The target is a bacterial DUF3795 domain-containing protein.

Target sequence: MNSNFIAPCGVDCVNCDFFYQNCTPAFLERMATAAGKTPSELVCKGCREQGGCPLTGTCDTLACIRQQGKDFCYECDRFPCERLLPAKDKADKLPHNLKVYNLCRIKAVGLSRFIEEAKGIRDRYFNGSMIIGKGPQLPDDM

Starting minibinder sequence: SENARKIKVFKHNYELQKKNALGVDRSVVQIEKFVDSGDEEFLKVSIEYAEEMLSTFDFDKNGDPYLKLLKKDLIKLRDKAKEKLAAL

All structures and effects on binding described here are computed predictions, not measurements.

What do N20V, D25T, E32D and L69N do to the starting design? Predicted affinity is far lower, and the variant has no reliable bound pose. In the starting binder, Asp25 forms a salt bridge with target Arg30, Glu32 hydrogen-bonds to target Thr24, and Leu69 rests against target Arg30 and Thr33. Losing a charge, shortening an acid and making a hydrophobic contact polar could each be costly. The starting design remains the incumbent, the best design so far.

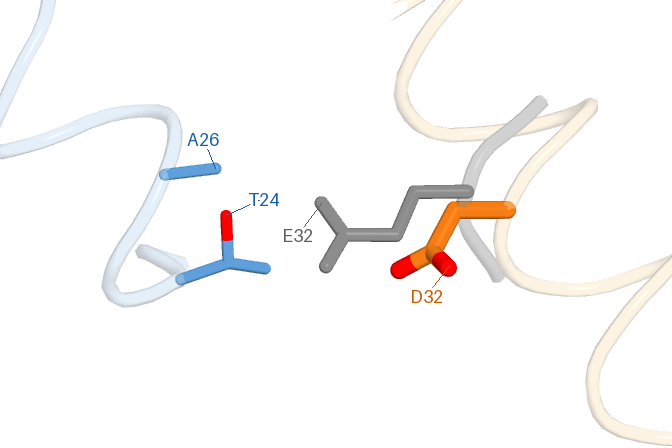
E32D overlaid on the earlier pose, with the old side chain in gray, the new one in orange, and target Thr24 and Ala26 in blue. In every panel, a dashed line is a polar contact in that particular model; only those that persist from model to model count as bonds in the text.

How does the combination of H12N, N13Y, L22I and V29A fare? It gives much lower predicted affinity, with no trustworthy placement on the target. The incumbent's Asn13 hydrogen-bonds to target Asn127, while its Leu22 and Val29 meet target Met31 and Phe27, respectively. Alanine may be too small to reach that phenylalanine, and tyrosine may crowd position 13.

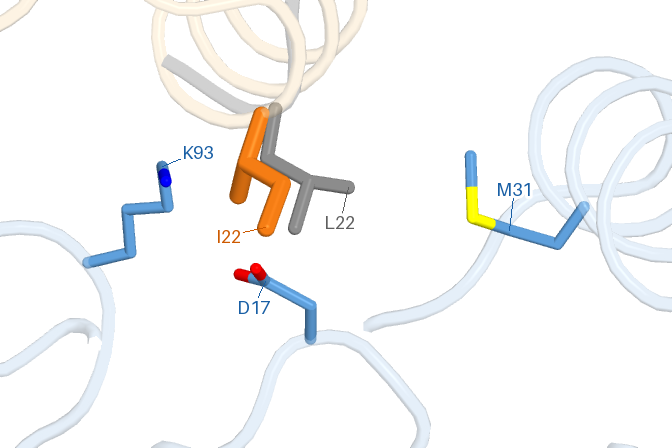
L22I on the earlier pose, with target Asp17, Met31 and Lys93.

What about V9N with L70Y? Predicted affinity falls steeply, and no convincing complex emerges. Binder Val9 has no consistent partner in the incumbent, but Leu70 lies against target Arg30. A larger tyrosine may not fit beside that arginine, although the asparagine, which is less suited to helices, could also contribute.

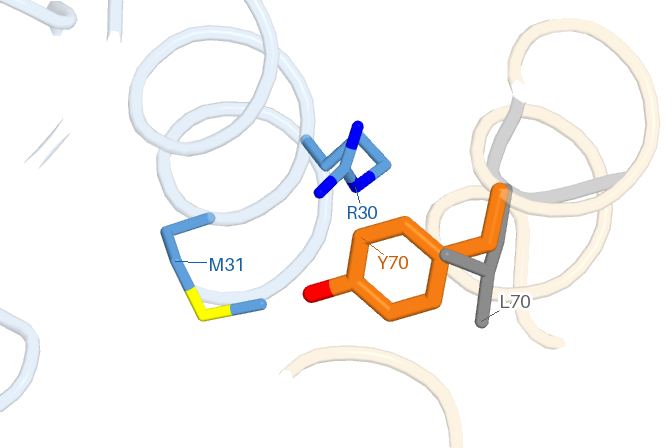
L70Y superimposed on the earlier pose, near target Arg30 and Met31.

What follows from Q17L, N20Y, L22M and R26Y? The result is far lower predicted affinity and an uncertain pose. Binder Arg26 had paired with target Asp17 and hydrogen-bonded to the backbone of target Lys93. Tyrosine cannot keep that salt bridge, but the added bulk at binder position 20 or the altered contact with target Met31 might matter as much.

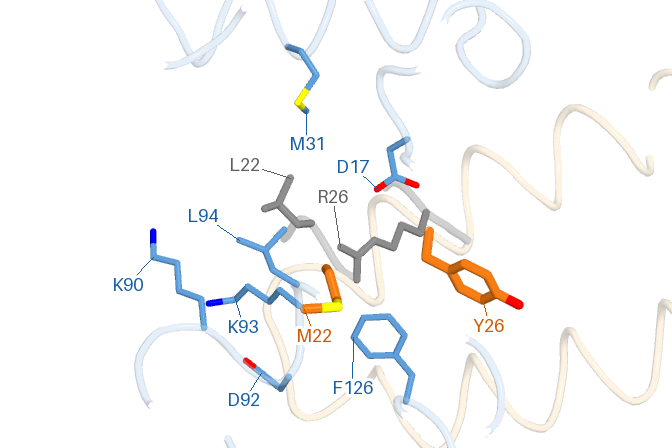
R26Y and L22M on the earlier pose, with target residues including Asp17, Met31, Lys93 and Phe126.

How does the binder respond to N13G and D64S? Predicted affinity is far higher, and this variant becomes the incumbent. Binder Gly13 only grazes target Asn127, giving up the asparagine's hydrogen bond, and position 64 has no lasting contact before or after.

The gains appear elsewhere on the binder's first helix: Lys8 forms a salt bridge with target Asp140, and Val9 settles against target Asn127 and Leu138. Meanwhile, binder Asp25, Arg26 and Pro65 lose their respective contacts with target Phe27, Asp17 and Thr33. Removing the side chain at position 13 plausibly lets the helix seat better, though neither change is tested alone.

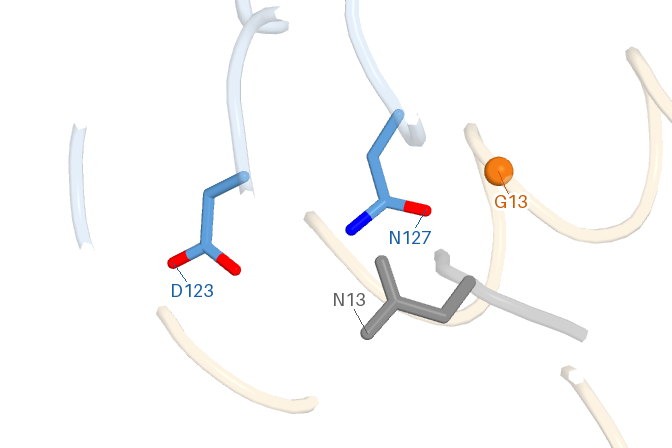
N13G beside target Asp123 and Asn127.

What happens when this incumbent takes K8Y, L22Q, D25W and D73V? Predicted affinity drops sharply, leaving no dependable pose. The changes strip charges from the binder's salt bridges: Lys8 had paired with target Asp140, Asp25 with target Arg30 and Lys93, and Asp73 with the same Arg30. Neutral replacements probably leave these target charges poorly compensated.

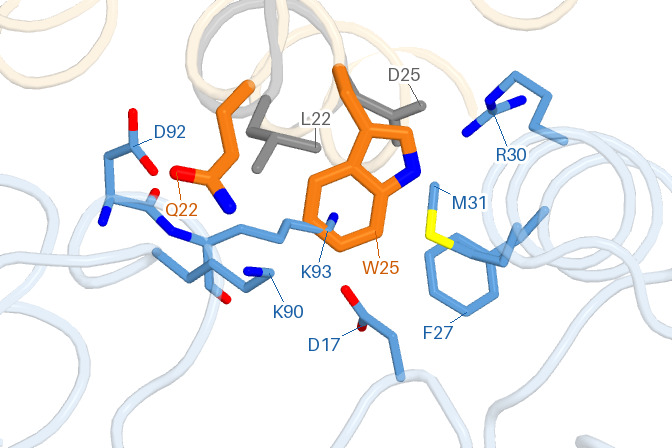
L22Q and D25W on the earlier pose, with target residues including Phe27, Arg30, Met31 and Lys93.

And L22Q paired with R26Y? Predicted affinity is about the same, so the incumbent stays. Binder Gln22 leans on target Lys93 as leucine did. Binder Tyr26 keeps the arginine's contact with target Phe126 and its hydrogen bond to Asn127, though not its bond to the Phe126 backbone, and the first helix trades some contacts for others. Both changes seem tolerable here, suggesting that L22Q is not the main problem in the previous variant.

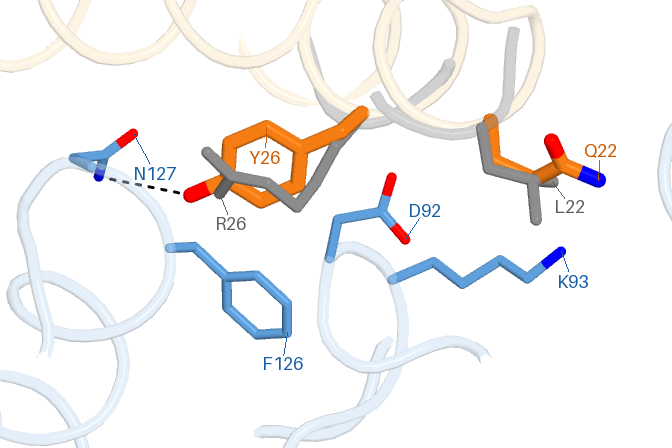
R26Y and L22Q with target Asp92, Lys93, Phe126 and Asn127.

Where do R5H, H12P, E32A and Y66F lead? To much lower predicted affinity. The binder shifts, and none of the new residues holds a steady contact. In the incumbent, His12 hydrogen-bonds to target Ser129 and the Asn127 backbone, Glu32 bonds to target Thr24, and Tyr66 covers target Arg30, Met31 and Ala34. Proline could distort the first helix, and alanine cannot supply the glutamate's hydrogen bond, so little can be concluded about the milder Y66F.

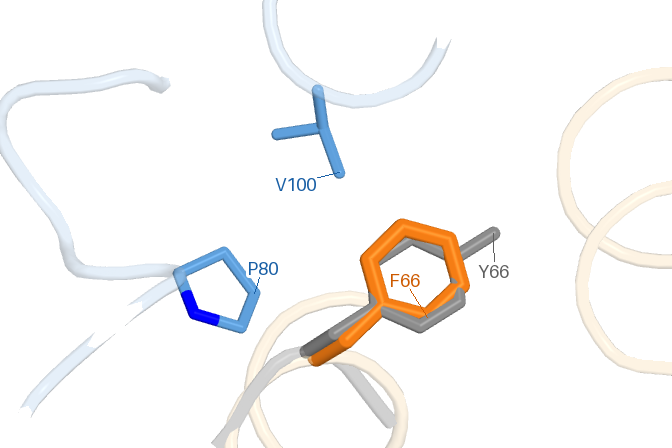
Y66F with the old binder laid onto the new pose, showing target Pro80 and Val100.

What is the effect of N20Q, R26E, V28T and D73N? Predicted affinity is far lower, and the binder cannot be placed with confidence. Its Asn20 had hydrogen-bonded to target Asp92, and its Asp73 had paired with target Arg30. Asparagine at 73 keeps the shape but removes the charge, while glutamate at 26 may be repelled by target Asp17 and Asp92.

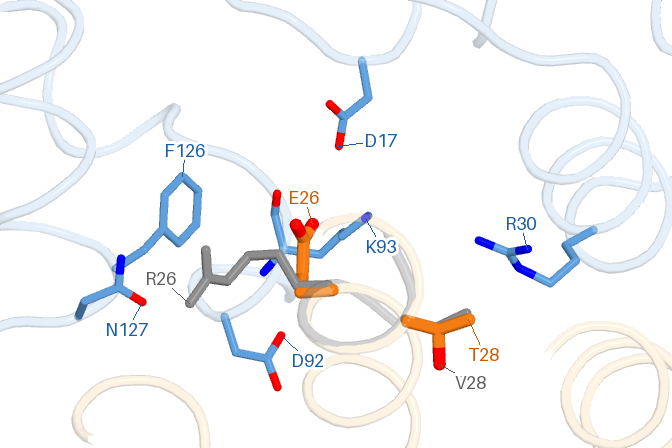
R26E and V28T on the earlier pose, with target residues including Asp17, Arg30, Asp92 and Phe126.

Do Q17E and D25E make a difference? They do: predicted affinity is much lower. Binder Glu25 keeps the salt bridge to target Arg30 and adds packing against Phe27, Arg30 and Met31, but no longer pairs with target Lys93. Binder Glu17 remains peripheral, and Asn20 loses its hydrogen bond to target Asp92. A new acid near that aspartate may be unfavorable, but the contacts do not fully explain so large a drop.

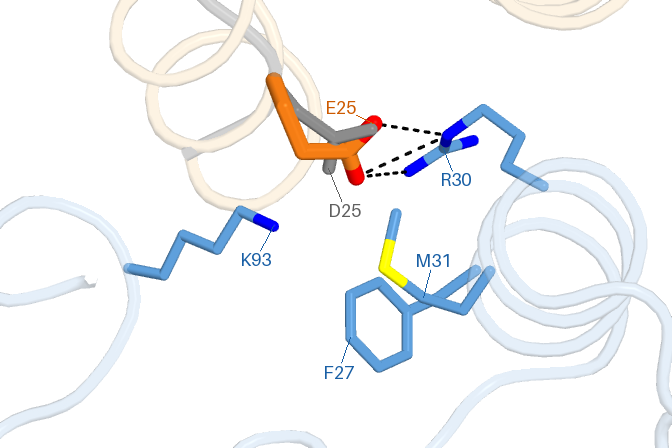
D25E among target Phe27, Arg30, Met31 and Lys93.

How do L16F and V28M compare with the incumbent? Their predicted affinity is lower. Locally, both add contact: binder Phe16 extends from target Asn127 to Gly128, and Met28 presses on target Arg30, which valine only brushed. Binder Gln17 also gains a hydrogen bond to target Asn127. Yet binder Lys8, Val9 and His12 lose contacts with target Asp140, Asn127 and Gly128, respectively, so the extra bulk may unseat part of the first helix.

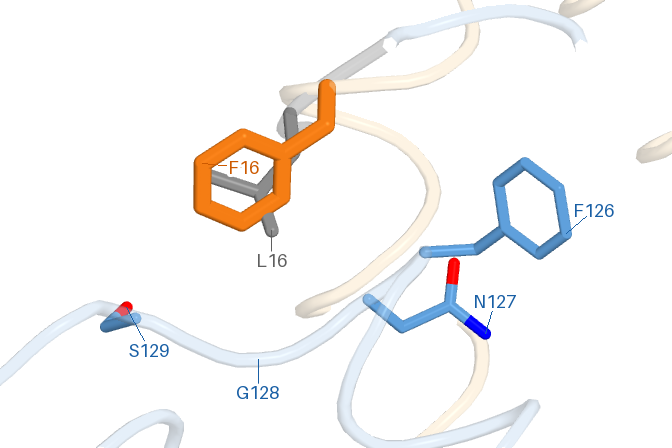
L16F alongside target Phe126, Asn127, Gly128 and Ser129.

What comes of H12Y, V28L, L69K and D73S? Predicted affinity ends up far lower, without a credible pose. Binder Leu69 had rested on target Glu29 and Arg30. Putting lysine there while removing binder Asp73 makes the arginine's surroundings more positive, which is probably unfavorable. Tyrosine may also be too long to reproduce the hydrogen bonds of binder His12.

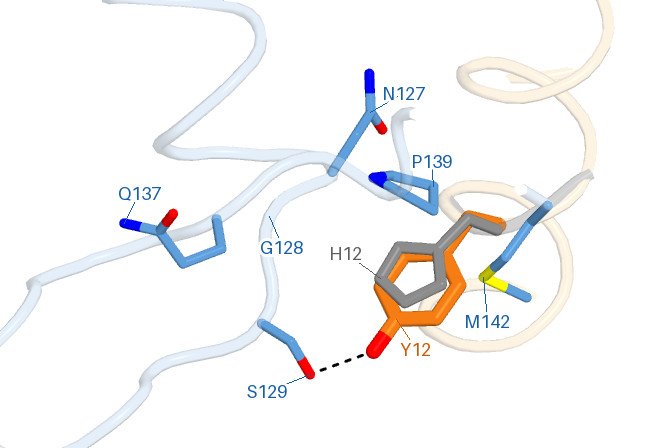
H12Y with target residues including Asn127, Gly128, Ser129 and Pro139.

What do R5K, V9R, K19S and A21P bring? Predicted affinity is higher, and all four changes pass into the new incumbent. Where binder Val9 touched target Asn127 and Leu138, Arg9 keeps the leucine contact and forms salt bridges with target Asp123 and Asp140. Binder Lys5 also lies against Asp140, which Arg5 scarcely reached, although Lys8 loses its bridge to that residue. Binder positions 19 and 21 remain without steady partners. Arg9 is the likeliest contributor, since its long stem and charged tip suit a leucine flanked by acids, but no variant isolates it.

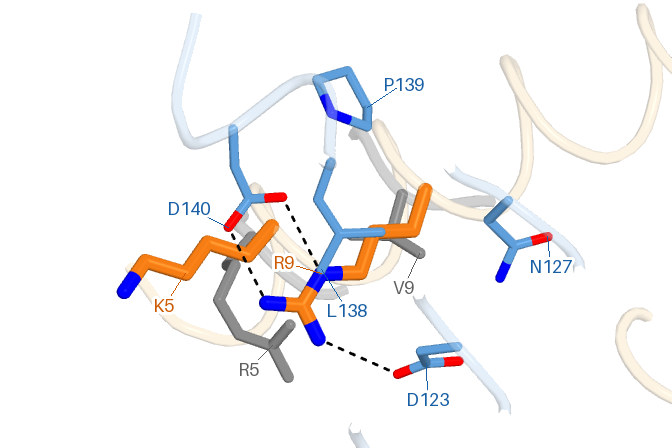
V9R and R5K with target Asp123, Asn127, Leu138, Pro139 and Asp140.

How does the new incumbent take H12F, D25R, Y66Q and D73P? Predicted affinity is much lower, and the bound arrangement is unresolved. The binder acids that paired with target Arg30 are gone, one replaced by a like charge and the other by a helix-disrupting proline. Phenylalanine also lacks the hydrogen-bonding atoms of binder His12, and glutamine lacks the broad ring of Tyr66. Any of these could contribute.

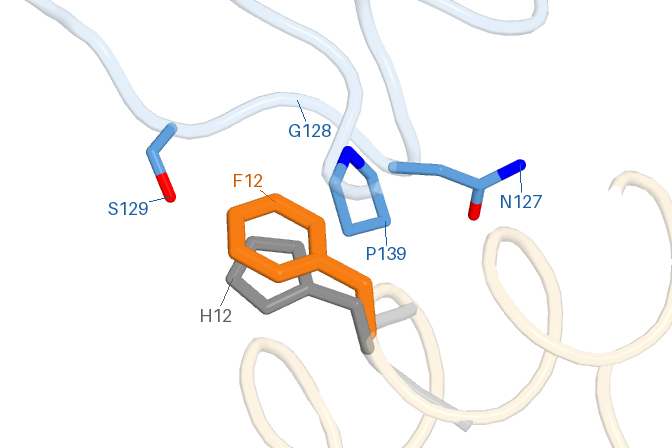
H12F on the earlier pose, beside target Asn127, Gly128, Ser129 and Pro139.

What if L16K is combined with N20D? Predicted affinity hardly moves, and neither change is kept. Binder Lys16 swaps the leucine's packing against target Asn127 for a hydrogen bond to the Gly128 backbone. Binder Asp20 keeps the asparagine's contact with target Lys93 and adds a salt bridge. These polar interactions may only just repay the cost of displacing water.

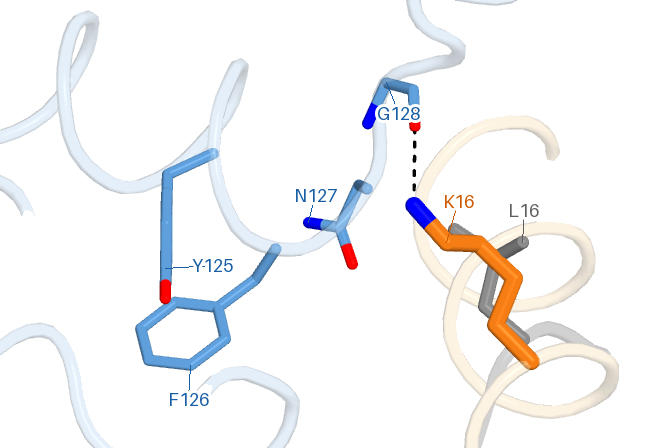
L16K near target Tyr125, Phe126, Asn127 and Gly128.

How does K8R fare alongside D25P? The pair leaves predicted affinity far lower. Binder Arg8 forms a salt bridge with target Asp140, which lysine only skimmed, and binder Lys33 gains one with target Asp17. However, Pro25 loses the aspartate's bridge to target Arg30, and binder Asp73 and Leu16 lose packing against target Arg30 and Asn127, respectively. The missing charge and a proline in the second helix probably outweigh the gains.

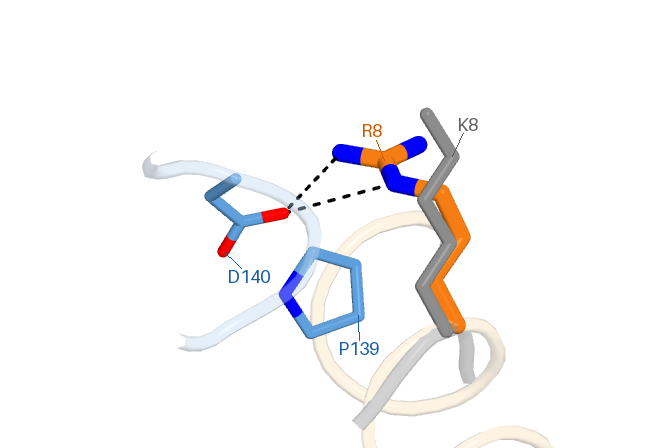
K8R next to target Pro139 and Asp140.

What does L16K do together with K80E? Predicted affinity is essentially unchanged, and the incumbent stands. Binder Lys16 again exchanges contact with target Asn127 for a hydrogen bond to the Gly128 backbone, and binder Arg9 picks up a contact with target Pro139. Binder position 80 has no regular partner with either charge. This supports reading L16K as a roughly even trade.

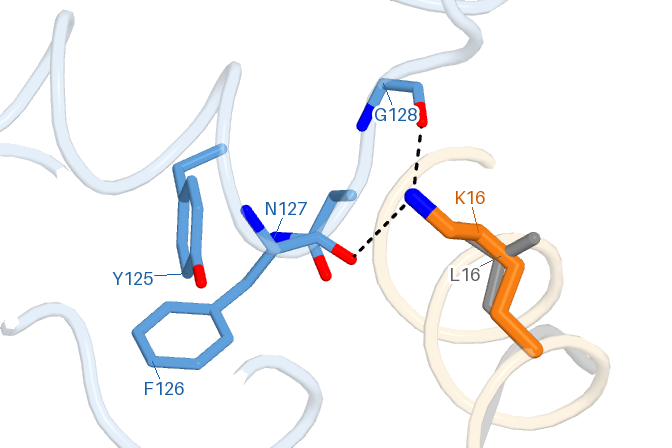
L16K with the target stretch from Tyr125 to Gly128.

What results from R9H, E32P, Y66H and D73S? Predicted affinity is far lower, with no reliable pose to inspect. Histidine at binder position 9 is shorter than arginine and mostly neutral, so it is unlikely to bridge target Asp123 and Asp140. The other changes remove the binder side chain bonded to target Thr24, shrink the ring against target Met31 and Ala34, and take an acid away from target Arg30. Their separate costs are unknown.

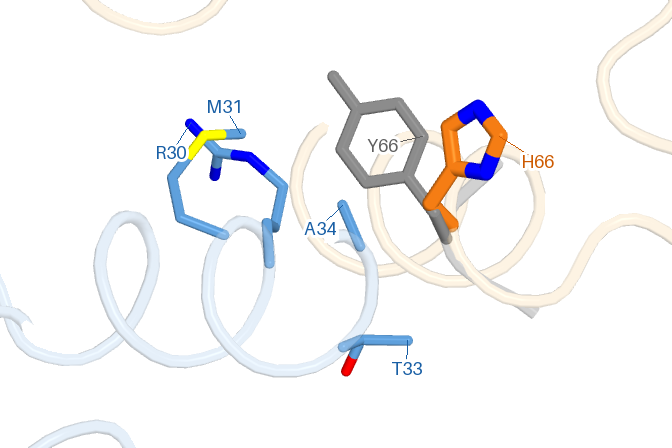
Y66H on the earlier pose, with target Arg30, Met31, Thr33 and Ala34.

The best design overall carries N13G and D64S together with R5K, V9R, K19S and A21P. Its predicted affinity is far higher than the starting design's, and its interface is modelled with confidence.

Final sequence: SENAKKIKRFKHGYELQKSNPLGVDRSVVQIEKFVDSGDEEFLKVSIEYAEEMLSTFDFDKNGSPYLKLLKKDLIKLRDKAKEKLAAL

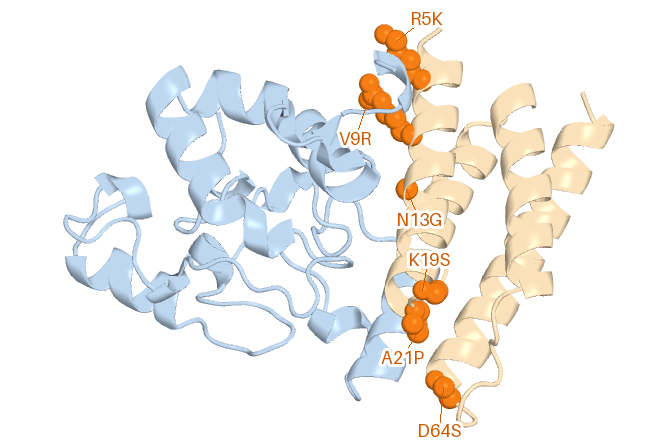
The whole final complex, with the target in pale blue, the binder in pale orange, and side chains that differ from the start as orange spheres.

The predictions favor a binder that surrounds target Arg30 with both negative charge and hydrophobic surface. Binder Asp25 and Asp73 supply the salt bridges, while Tyr66, Leu69 and Leu70 supply the packing. Nearby, binder Val29 meets target Phe27, and Glu32 hydrogen-bonds to target Thr24. Every variant that alters either aspartate has far lower predicted affinity, even with glutamate at 25, though each also carries other changes.

On the binder's first helix, the predictions favor a long positive side chain at 9 for target Asp123 and Asp140, histidine at 12 to hydrogen-bond along target Asn127 to Ser129, and glycine at 13. There appears to be more freedom at binder positions 16, 20, 22 and 26, where lysine, aspartate, glutamine and tyrosine, respectively, occur in variants with little change in predicted affinity.

The predictions argue against prolines at helical contact positions such as 12, 25, 32 and 73, against replacing the partners of target Arg30 with positive residues, and against bulk that adds a local contact while loosening the first helix's hold on the target.